Q: The target is the enzyme chorismate mutase, with this sequence: MNTKVRGIRGAISVEENTKEAIWKATRQLLLAMVQANQVSTDDIASIFFAITKDLNQAFPARAARQLGWHHVPLLDVQEAAAPDLPRIIRVMMHVNTSKSQDEIVHVYLGEAIKLRPDLAESKQ

The starting design is a 70-residue minibinder: MTIRELILEMARNAKSKKERKSLLKMLKHLRKANKEIREAVKGVDEEAEEEADEFDATLDEAEFILKSKQ

In silico complex, binder last:
């Protein structure tokens, strides 16, 4: 069995700056990312969360623990203050998988679909 | 079996469109009840607040499973 480390990108917009909205959006994104790539939580090596400055009521990483992902290493980072889409959570998830790079499905939800590179547009 | 496990098992085992719609309605009621619990313990009992947040996550996961079925 040949396993590799692959990165999976995700992003989602959040409707408002509340902890409930931040956590709900993060859970939705994480569930979509693991479903789209058939990832077991045991195979997740790390998850990095980048959050825009206008989302300051909660840390997105806590949403993963709420889903029961207690052994997954998590890190929250602050996005640079740049003129960009408001209220965005970005995720970089590293997984152990047998999938090739072109088999990885990156996930963009809500207004974050505008951050999708051309590669995401070919994923149907 | 915990209530979290029961809810997720019900979502995974739903077979018909009617069952999925019924369970989604049940999840909506449970979310409303949990919101009331969360407000009652907010700023008073941190452990209970965390349990309410985890229950919301269970409801979100169950909803995701039900809506992902065709």
């Amino acid at each position: 069995m040949n396993t590799k480390v692959r990165g999976i990108r995700g992003a989602i917009s959040v409707e408002e700056n509340t902890k409930e909205a931040i956590w709900k959006a993060t859970r939705q994104l994480l569930l979509a990312m693991v479903q789209a790539n058939q990832v077991s939580t045991d195979d997740i090596a790390s998850i990095f969360f980048a959050i825009t400055k206008d989302l300051n009521q909660a840390f997105p990483a806590r949403a993963a623990r709420q889903l029961g992902w207690h052994h997954v290493p998590l890190l929250d980072v602050q996005e640079a203050a740049a003129p960009d889409l408001p209220r965005i959570i970005r995720v970089m998830m590293h997984v152990n998988t047998s999938k090739s790079q072109d088999e990885i499905v990156h996930v963009y939800l809500g207004e974050a679909i505008k951050l999708r590179p051309d590669l995401a547009e070919s994923k149907q | 079996m915990t209530i979290r496990e029961l809810i997720l098992e019900m979502a995974r085992n739903a077979k018909s469109k009617k069952e999925r719609k019924s369970l989604l309605k049940m999840l909506k009621h449970l979310r409303k009840a949990n919101k009331e619990i969360r407000e009652a313990v907010k700023g008073v009992d941190e452990e209970a607040e965390e349990e309410a947040d985890e229950f919301d996550a269970t409801l979100d996961e169950a909803e995701f499973i039900l809506k992902s079925k065709q």

Where does it sit?

A: Its third helix lies against a helical surface that includes target Trp23, Arg27, Leu31 and Gln66. All structures and binding effects here are computed predictions, not measurements. Each candidate makes replacements in the reference, the best binder so far.

Q: Rate glutamate 50 to methionine plus phenylalanine 64 to serine as positive, negative or null for affinity.

A: Strongly negative, by prediction. On helix 3, Glu50 pairs with target Arg62, while Phe64 rests against target Leu31, Ala32 and Gln35. The candidate cannot be placed reliably; losing the charge, the ring or both could be responsible.

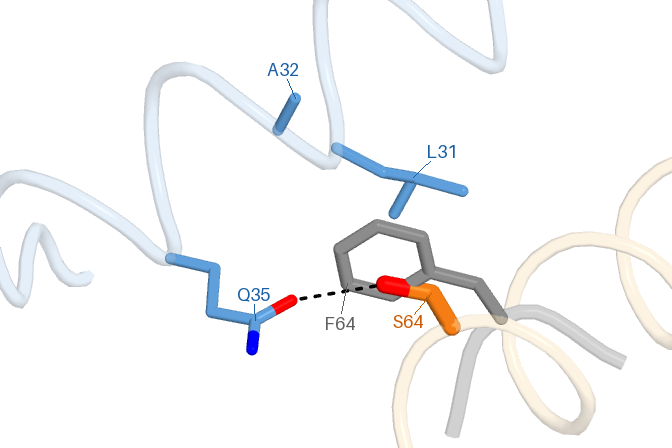
Phenylalanine 64 to serine, old side chain gray and new orange, with target Leu31, Ala32 and Gln35 in blue. Dashes in these pictures mark polar contacts in a single prediction; the text goes by what most predictions agree on, which may be fewer bonds.

Q: Is binding diminished with glutamate 61 to lysine and serine 68 to glutamine?

A: Yes, predicted binding is diminished. On helix 3, Lys61 still meets target Leu31 and adds a hydrogen bond to target Leu67's backbone. Gln68 touches target Gln35 but lacks serine's hydrogen bond. Neither replacement can be singled out.

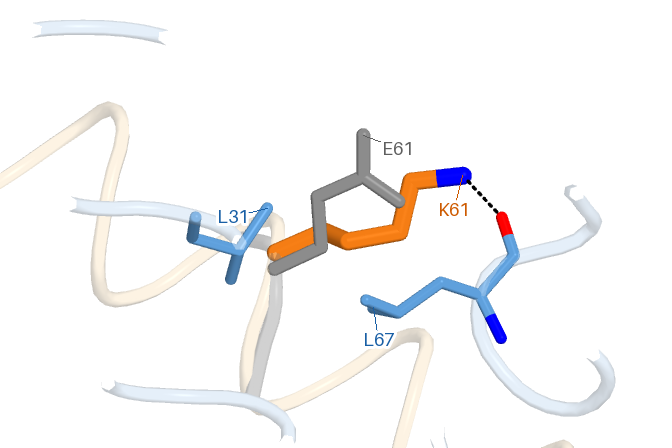
Glutamate 61 to lysine, with target Leu31 and Leu67.

Q: Would glutamate 54 to aspartate with glutamate 61 to arginine raise or lower binding?

A: Lower it sharply, the predictions say. The shorter Asp54 on helix 3 loses target Gln66, and position 61 trades target Leu31 for Leu67. Binder Phe64 also leaves target Ala32, suggesting disturbed packing along the helix.

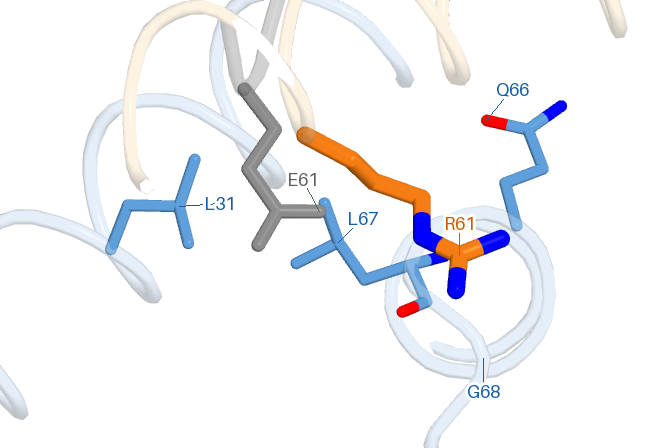
Glutamate 61 to arginine, with target Leu31, Gln66 and Leu67.

Q: Does aspartate 56 to glutamate make a better or worse binder?

A: Neither; predicted binding stays comparable. Either acid at this helix 3 position only grazes target Arg27. The starting design remains the reference.

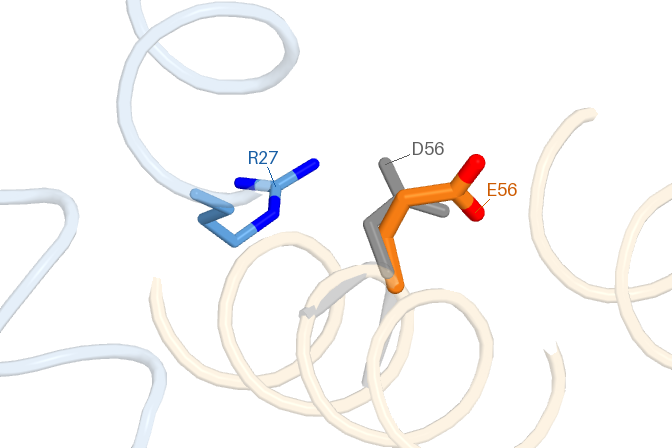
Aspartate 56 to glutamate, with target Arg27.

Q: Does aspartate 53 to tyrosine, together with aspartate 56 to glutamate, gain or lose affinity?

A: It gains predicted affinity, and both replacements enter the reference. On helix 3, Asp53 touches only target Trp23, whereas Tyr53 spreads across target Lys19, Glu20, Trp23 and Gln66 and hydrogen bonds to Glu20. Binder Glu56, Lys42 and Glu49 gain salt bridges to target Arg27, Glu20 and Lys19, respectively. Since Glu56 alone changes little, the broad aromatic ring probably drives the gain, though the two may cooperate.

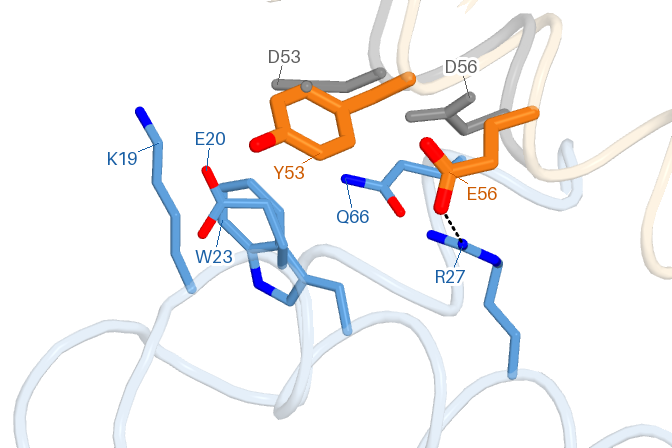
Aspartate 53 to tyrosine and aspartate 56 to glutamate, with target Lys19, Glu20, Trp23, Arg27 and Gln66.

Q: Would tyrosine 53 to histidine plus alanine 57 to serine disrupt binding?

A: Yes, modelled binding is severely disrupted. His53 loses target Lys19 and Gln66 and the hydrogen bond to Glu20. One turn along, Ser57 gives up target Leu67 while hydrogen bonding to target Gln66's backbone. A smaller ring and a polar group beside leucine may both weaken packing.

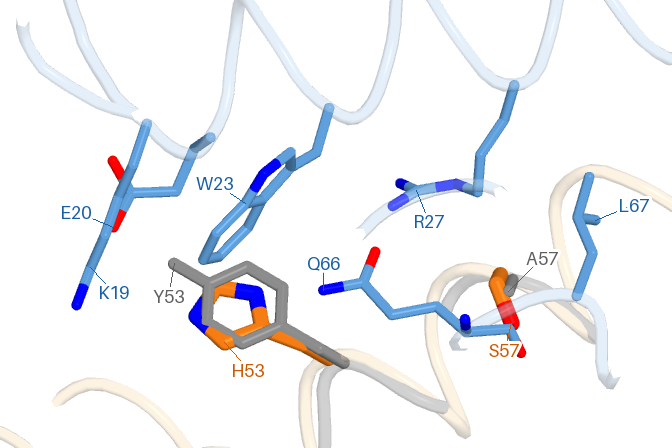
Tyrosine 53 to histidine and alanine 57 to serine, with target Lys19, Glu20, Trp23, Gln66 and Leu67.

Q: How do aspartate 60 to valine and glutamate 61 to valine rate for affinity?

A: Strongly negative, as computed. Asp60 on helix 3 forms salt bridges with target Lys24 and Arg27, and Glu61 leans on target Leu31. No dependable arrangement emerges for the candidate. Valine has no charge and suits helices poorly, and either could contribute.

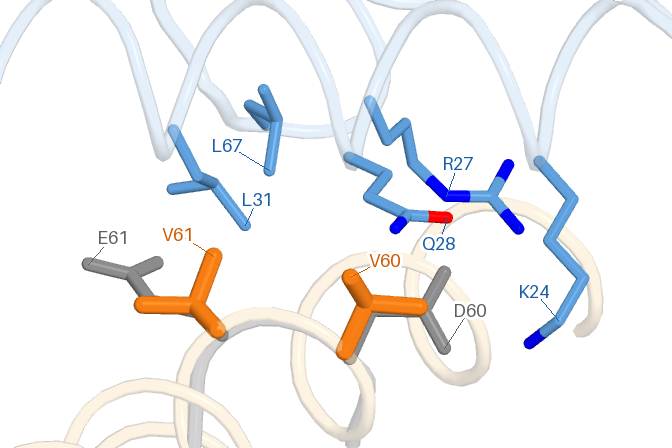
Aspartate 60 to valine and glutamate 61 to valine, overlaid on the reference pose, with target Lys24, Arg27 and Leu31.

Q: Do glutamate 56 to arginine and phenylalanine 64 to lysine diminish binding?

A: Yes, predicted binding is greatly diminished, and the binder's placement is uncertain. Arginine replaces the acid paired with target Arg27, inviting repulsion, while lysine puts a charge where the ring covers target Leu31 and Ala32. Either could be costly.

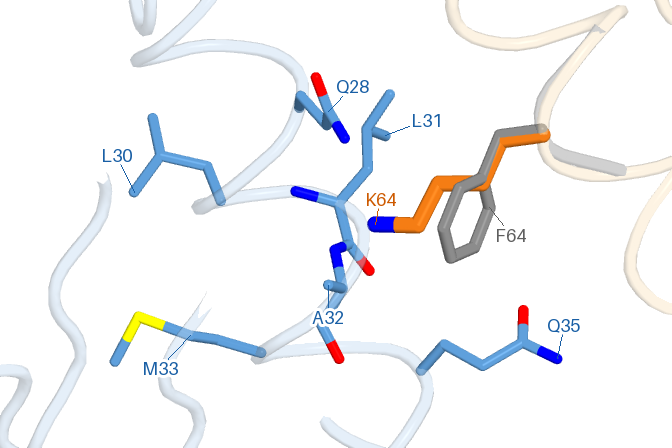
Phenylalanine 64 to lysine, overlaid on the reference pose, with target Leu31, Ala32 and Gln35.

Q: Relative to the reference, would arginine 31 to tyrosine raise or lower binding?

A: It is expected to raise it, so Tyr31 is carried forward. On binder helix 2, Arg31 holds a positive charge near target Lys24, which is also positive. Neutral tyrosine hardly reaches that lysine, so relief of repulsion is a likelier explanation than new packing.

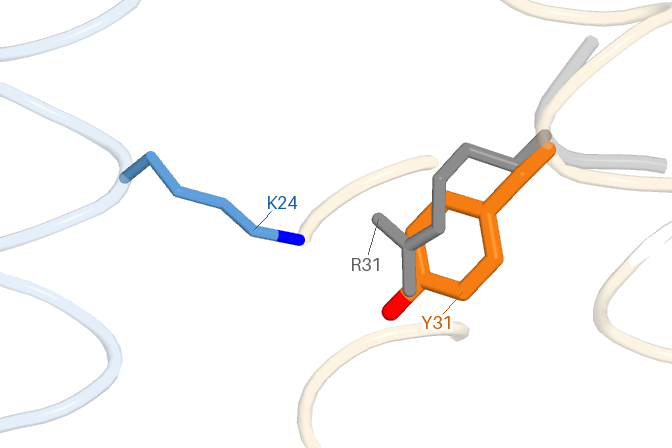
Arginine 31 to tyrosine, with target Lys24.

Q: Does tyrosine 53 to histidine alone give a better or worse binder?

A: A worse binder, by prediction. Histidine keeps target Trp23 and Gln66 but loses Lys19 and Glu20, and binder Glu56 no longer lies against target Arg27. This single replacement suggests that tyrosine's greater reach matters.

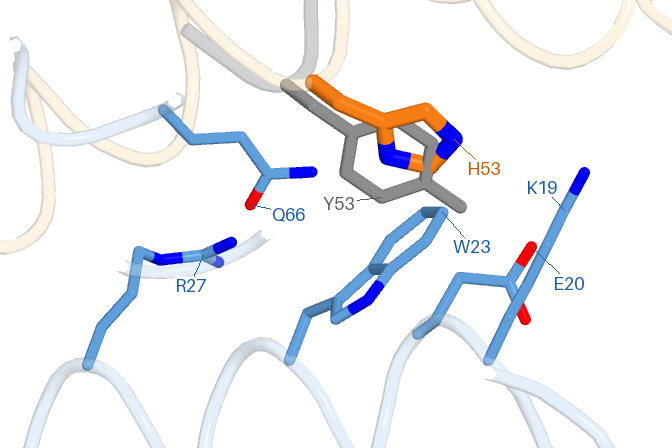
Tyrosine 53 to histidine, with target Lys19, Glu20, Trp23 and Gln66.

Q: Is affinity gained or lost with leucine 66 to isoleucine?

A: Neither; computed affinity is conserved. Both hydrophobic side chains at this helix 3 position lack lasting contact with the target.

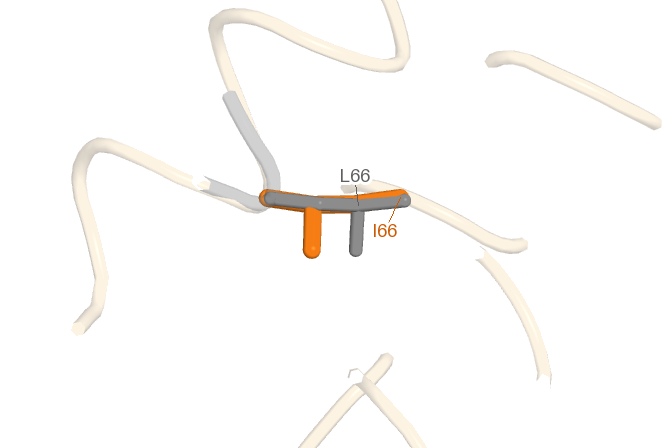
Leucine 66 to isoleucine, with no target residue close enough to draw.

Q: Would arginine 4 to lysine plus lysine 42 to alanine disrupt binding?

A: No, predicted binding looks undisturbed. Position 4, on helix 1, makes no stable target contact in either design. Alanine removes the salt bridge from loop residue Lys42 to target Glu20, so that pairing appears dispensable.

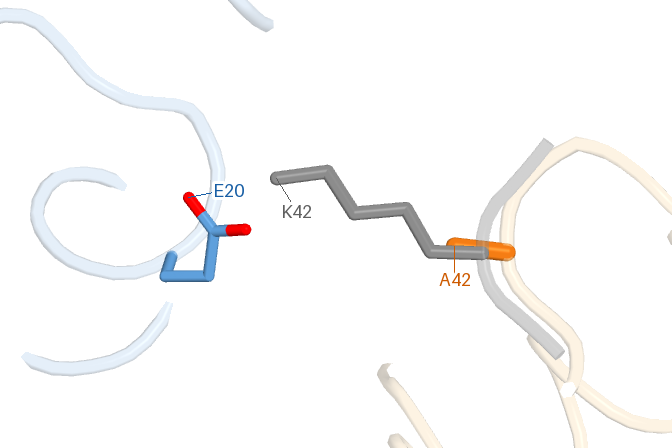
Lysine 42 to alanine, with target Glu20.

Q: Is lysine 69 to alanine positive, negative or null for affinity?

A: Null, by prediction. At this end of helix 3, neither residue consistently engages the target.

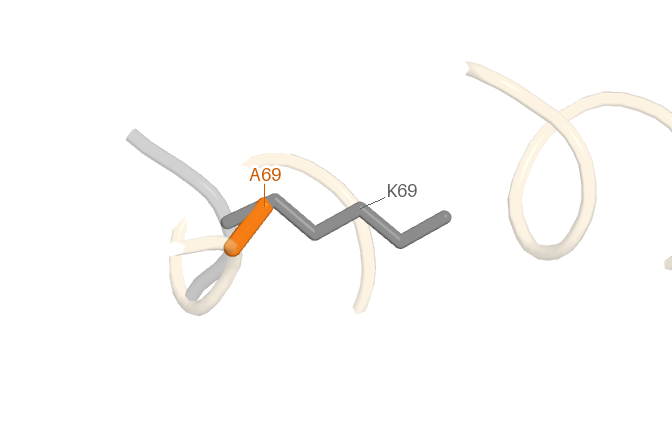
Lysine 69 to alanine, with no target residue near enough to show.

Q: Is binding diminished when leucine 66 to isoleucine and lysine 69 to alanine are combined?

A: No, modelled binding is undiminished. Together, as separately, they neither make nor remove a persistent target contact.

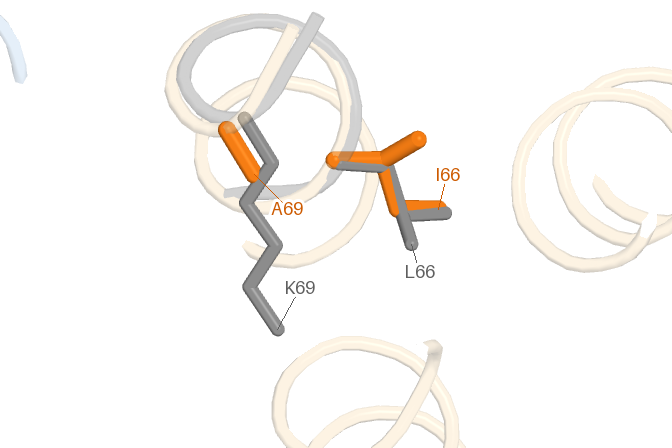
Leucine 66 to isoleucine and lysine 69 to alanine, with no target residue in range.

Q: Would tyrosine 53 to aspartate with glutamate 56 to aspartate raise or lower binding?

A: Lower it, according to the predictions. With the starting residues restored, position 53 touches only target Trp23, and position 56 loses its salt bridge to target Arg27. The shorter side chains apparently cover too little, even with binder Tyr31 present.

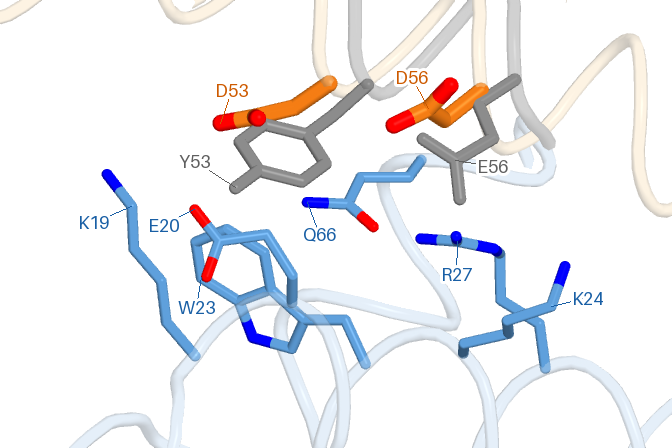
Tyrosine 53 to aspartate and glutamate 56 to aspartate, with target Lys19, Glu20, Trp23, Arg27 and Gln66.

Q: Do arginine 38 to histidine and lysine 42 to tyrosine make a better or worse binder?

A: A worse one, as modelled. Position 38, on helix 2, only brushes target Glu20 before and after. Tyr42 skims target Lys19 and Glu20 without lysine's salt bridge. Since the Ala42 candidate tolerates losing that bridge, the contacts do not explain this decline.

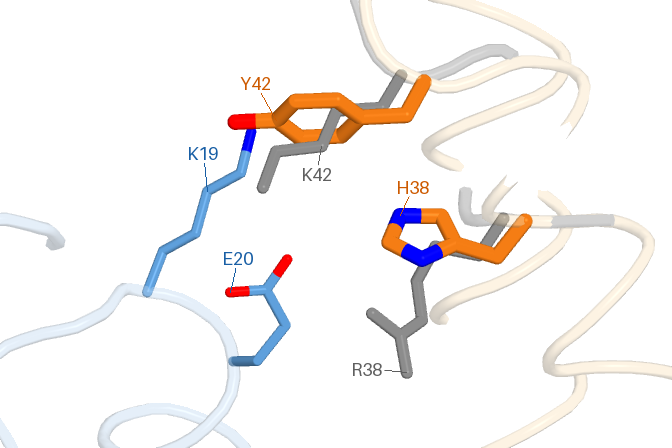
Arginine 38 to histidine and lysine 42 to tyrosine, with target Lys19 and Glu20.

Q: Does serine 68 to asparagine gain or lose affinity?

A: Neither; predicted affinity is conserved. Ser68 hydrogen bonds to target Gln35 in the starting design, but has no consistent partner in the reference, and asparagine finds none either.

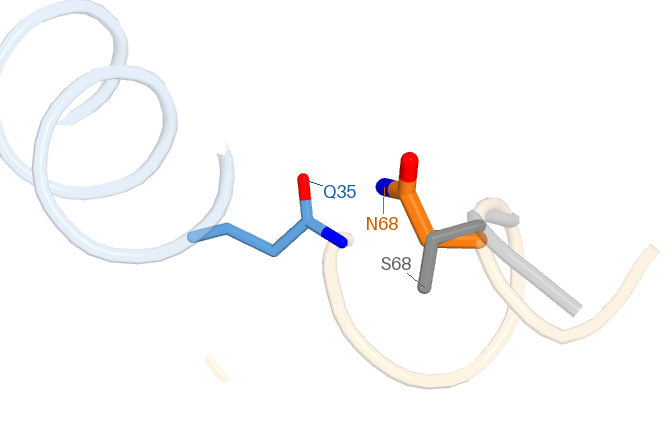
Serine 68 to asparagine, with target Gln35.

Q: Which design comes out best overall?

A: The one carrying arginine 31 to tyrosine, aspartate 53 to tyrosine and aspartate 56 to glutamate. It is predicted to bind better than the start, with a confidently modelled interface. Its sequence is: MTIRELILEMARNAKSKKERKSLLKMLKHLYKANKEIREAVKGVDEEAEEEAYEFEATLDEAEFILKSKQ

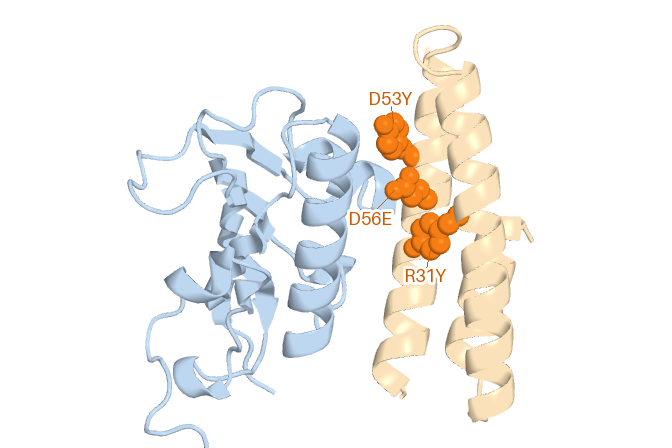
The final complex, target pale blue and binder pale orange, with side chains that differ from the start as orange spheres.

Q: What does this target want from a binder?

A: The predictions favor a helix combining aromatic rings with acids. Binder Tyr53 spans the surface around target Trp23, small Ala57 fits against target Gln66 and Leu67, and Glu61 and Phe64 cover target Leu31. Binder Glu49, Glu50, Glu56 and Asp60 meet the positive charges of target Lys19, Arg62, Arg27 and Lys24. Support is clearest for tyrosine at binder position 53 and for neutral tyrosine over arginine at 31; the other preferences rest on contacts or paired replacements.

The predictions disfavor shrinking binder Tyr53. With less certainty about individual causes, they also argue against removing the binder's Phe64 ring or its acids at 50 and 60, making 57 polar, or putting positive charge at 56 or 61.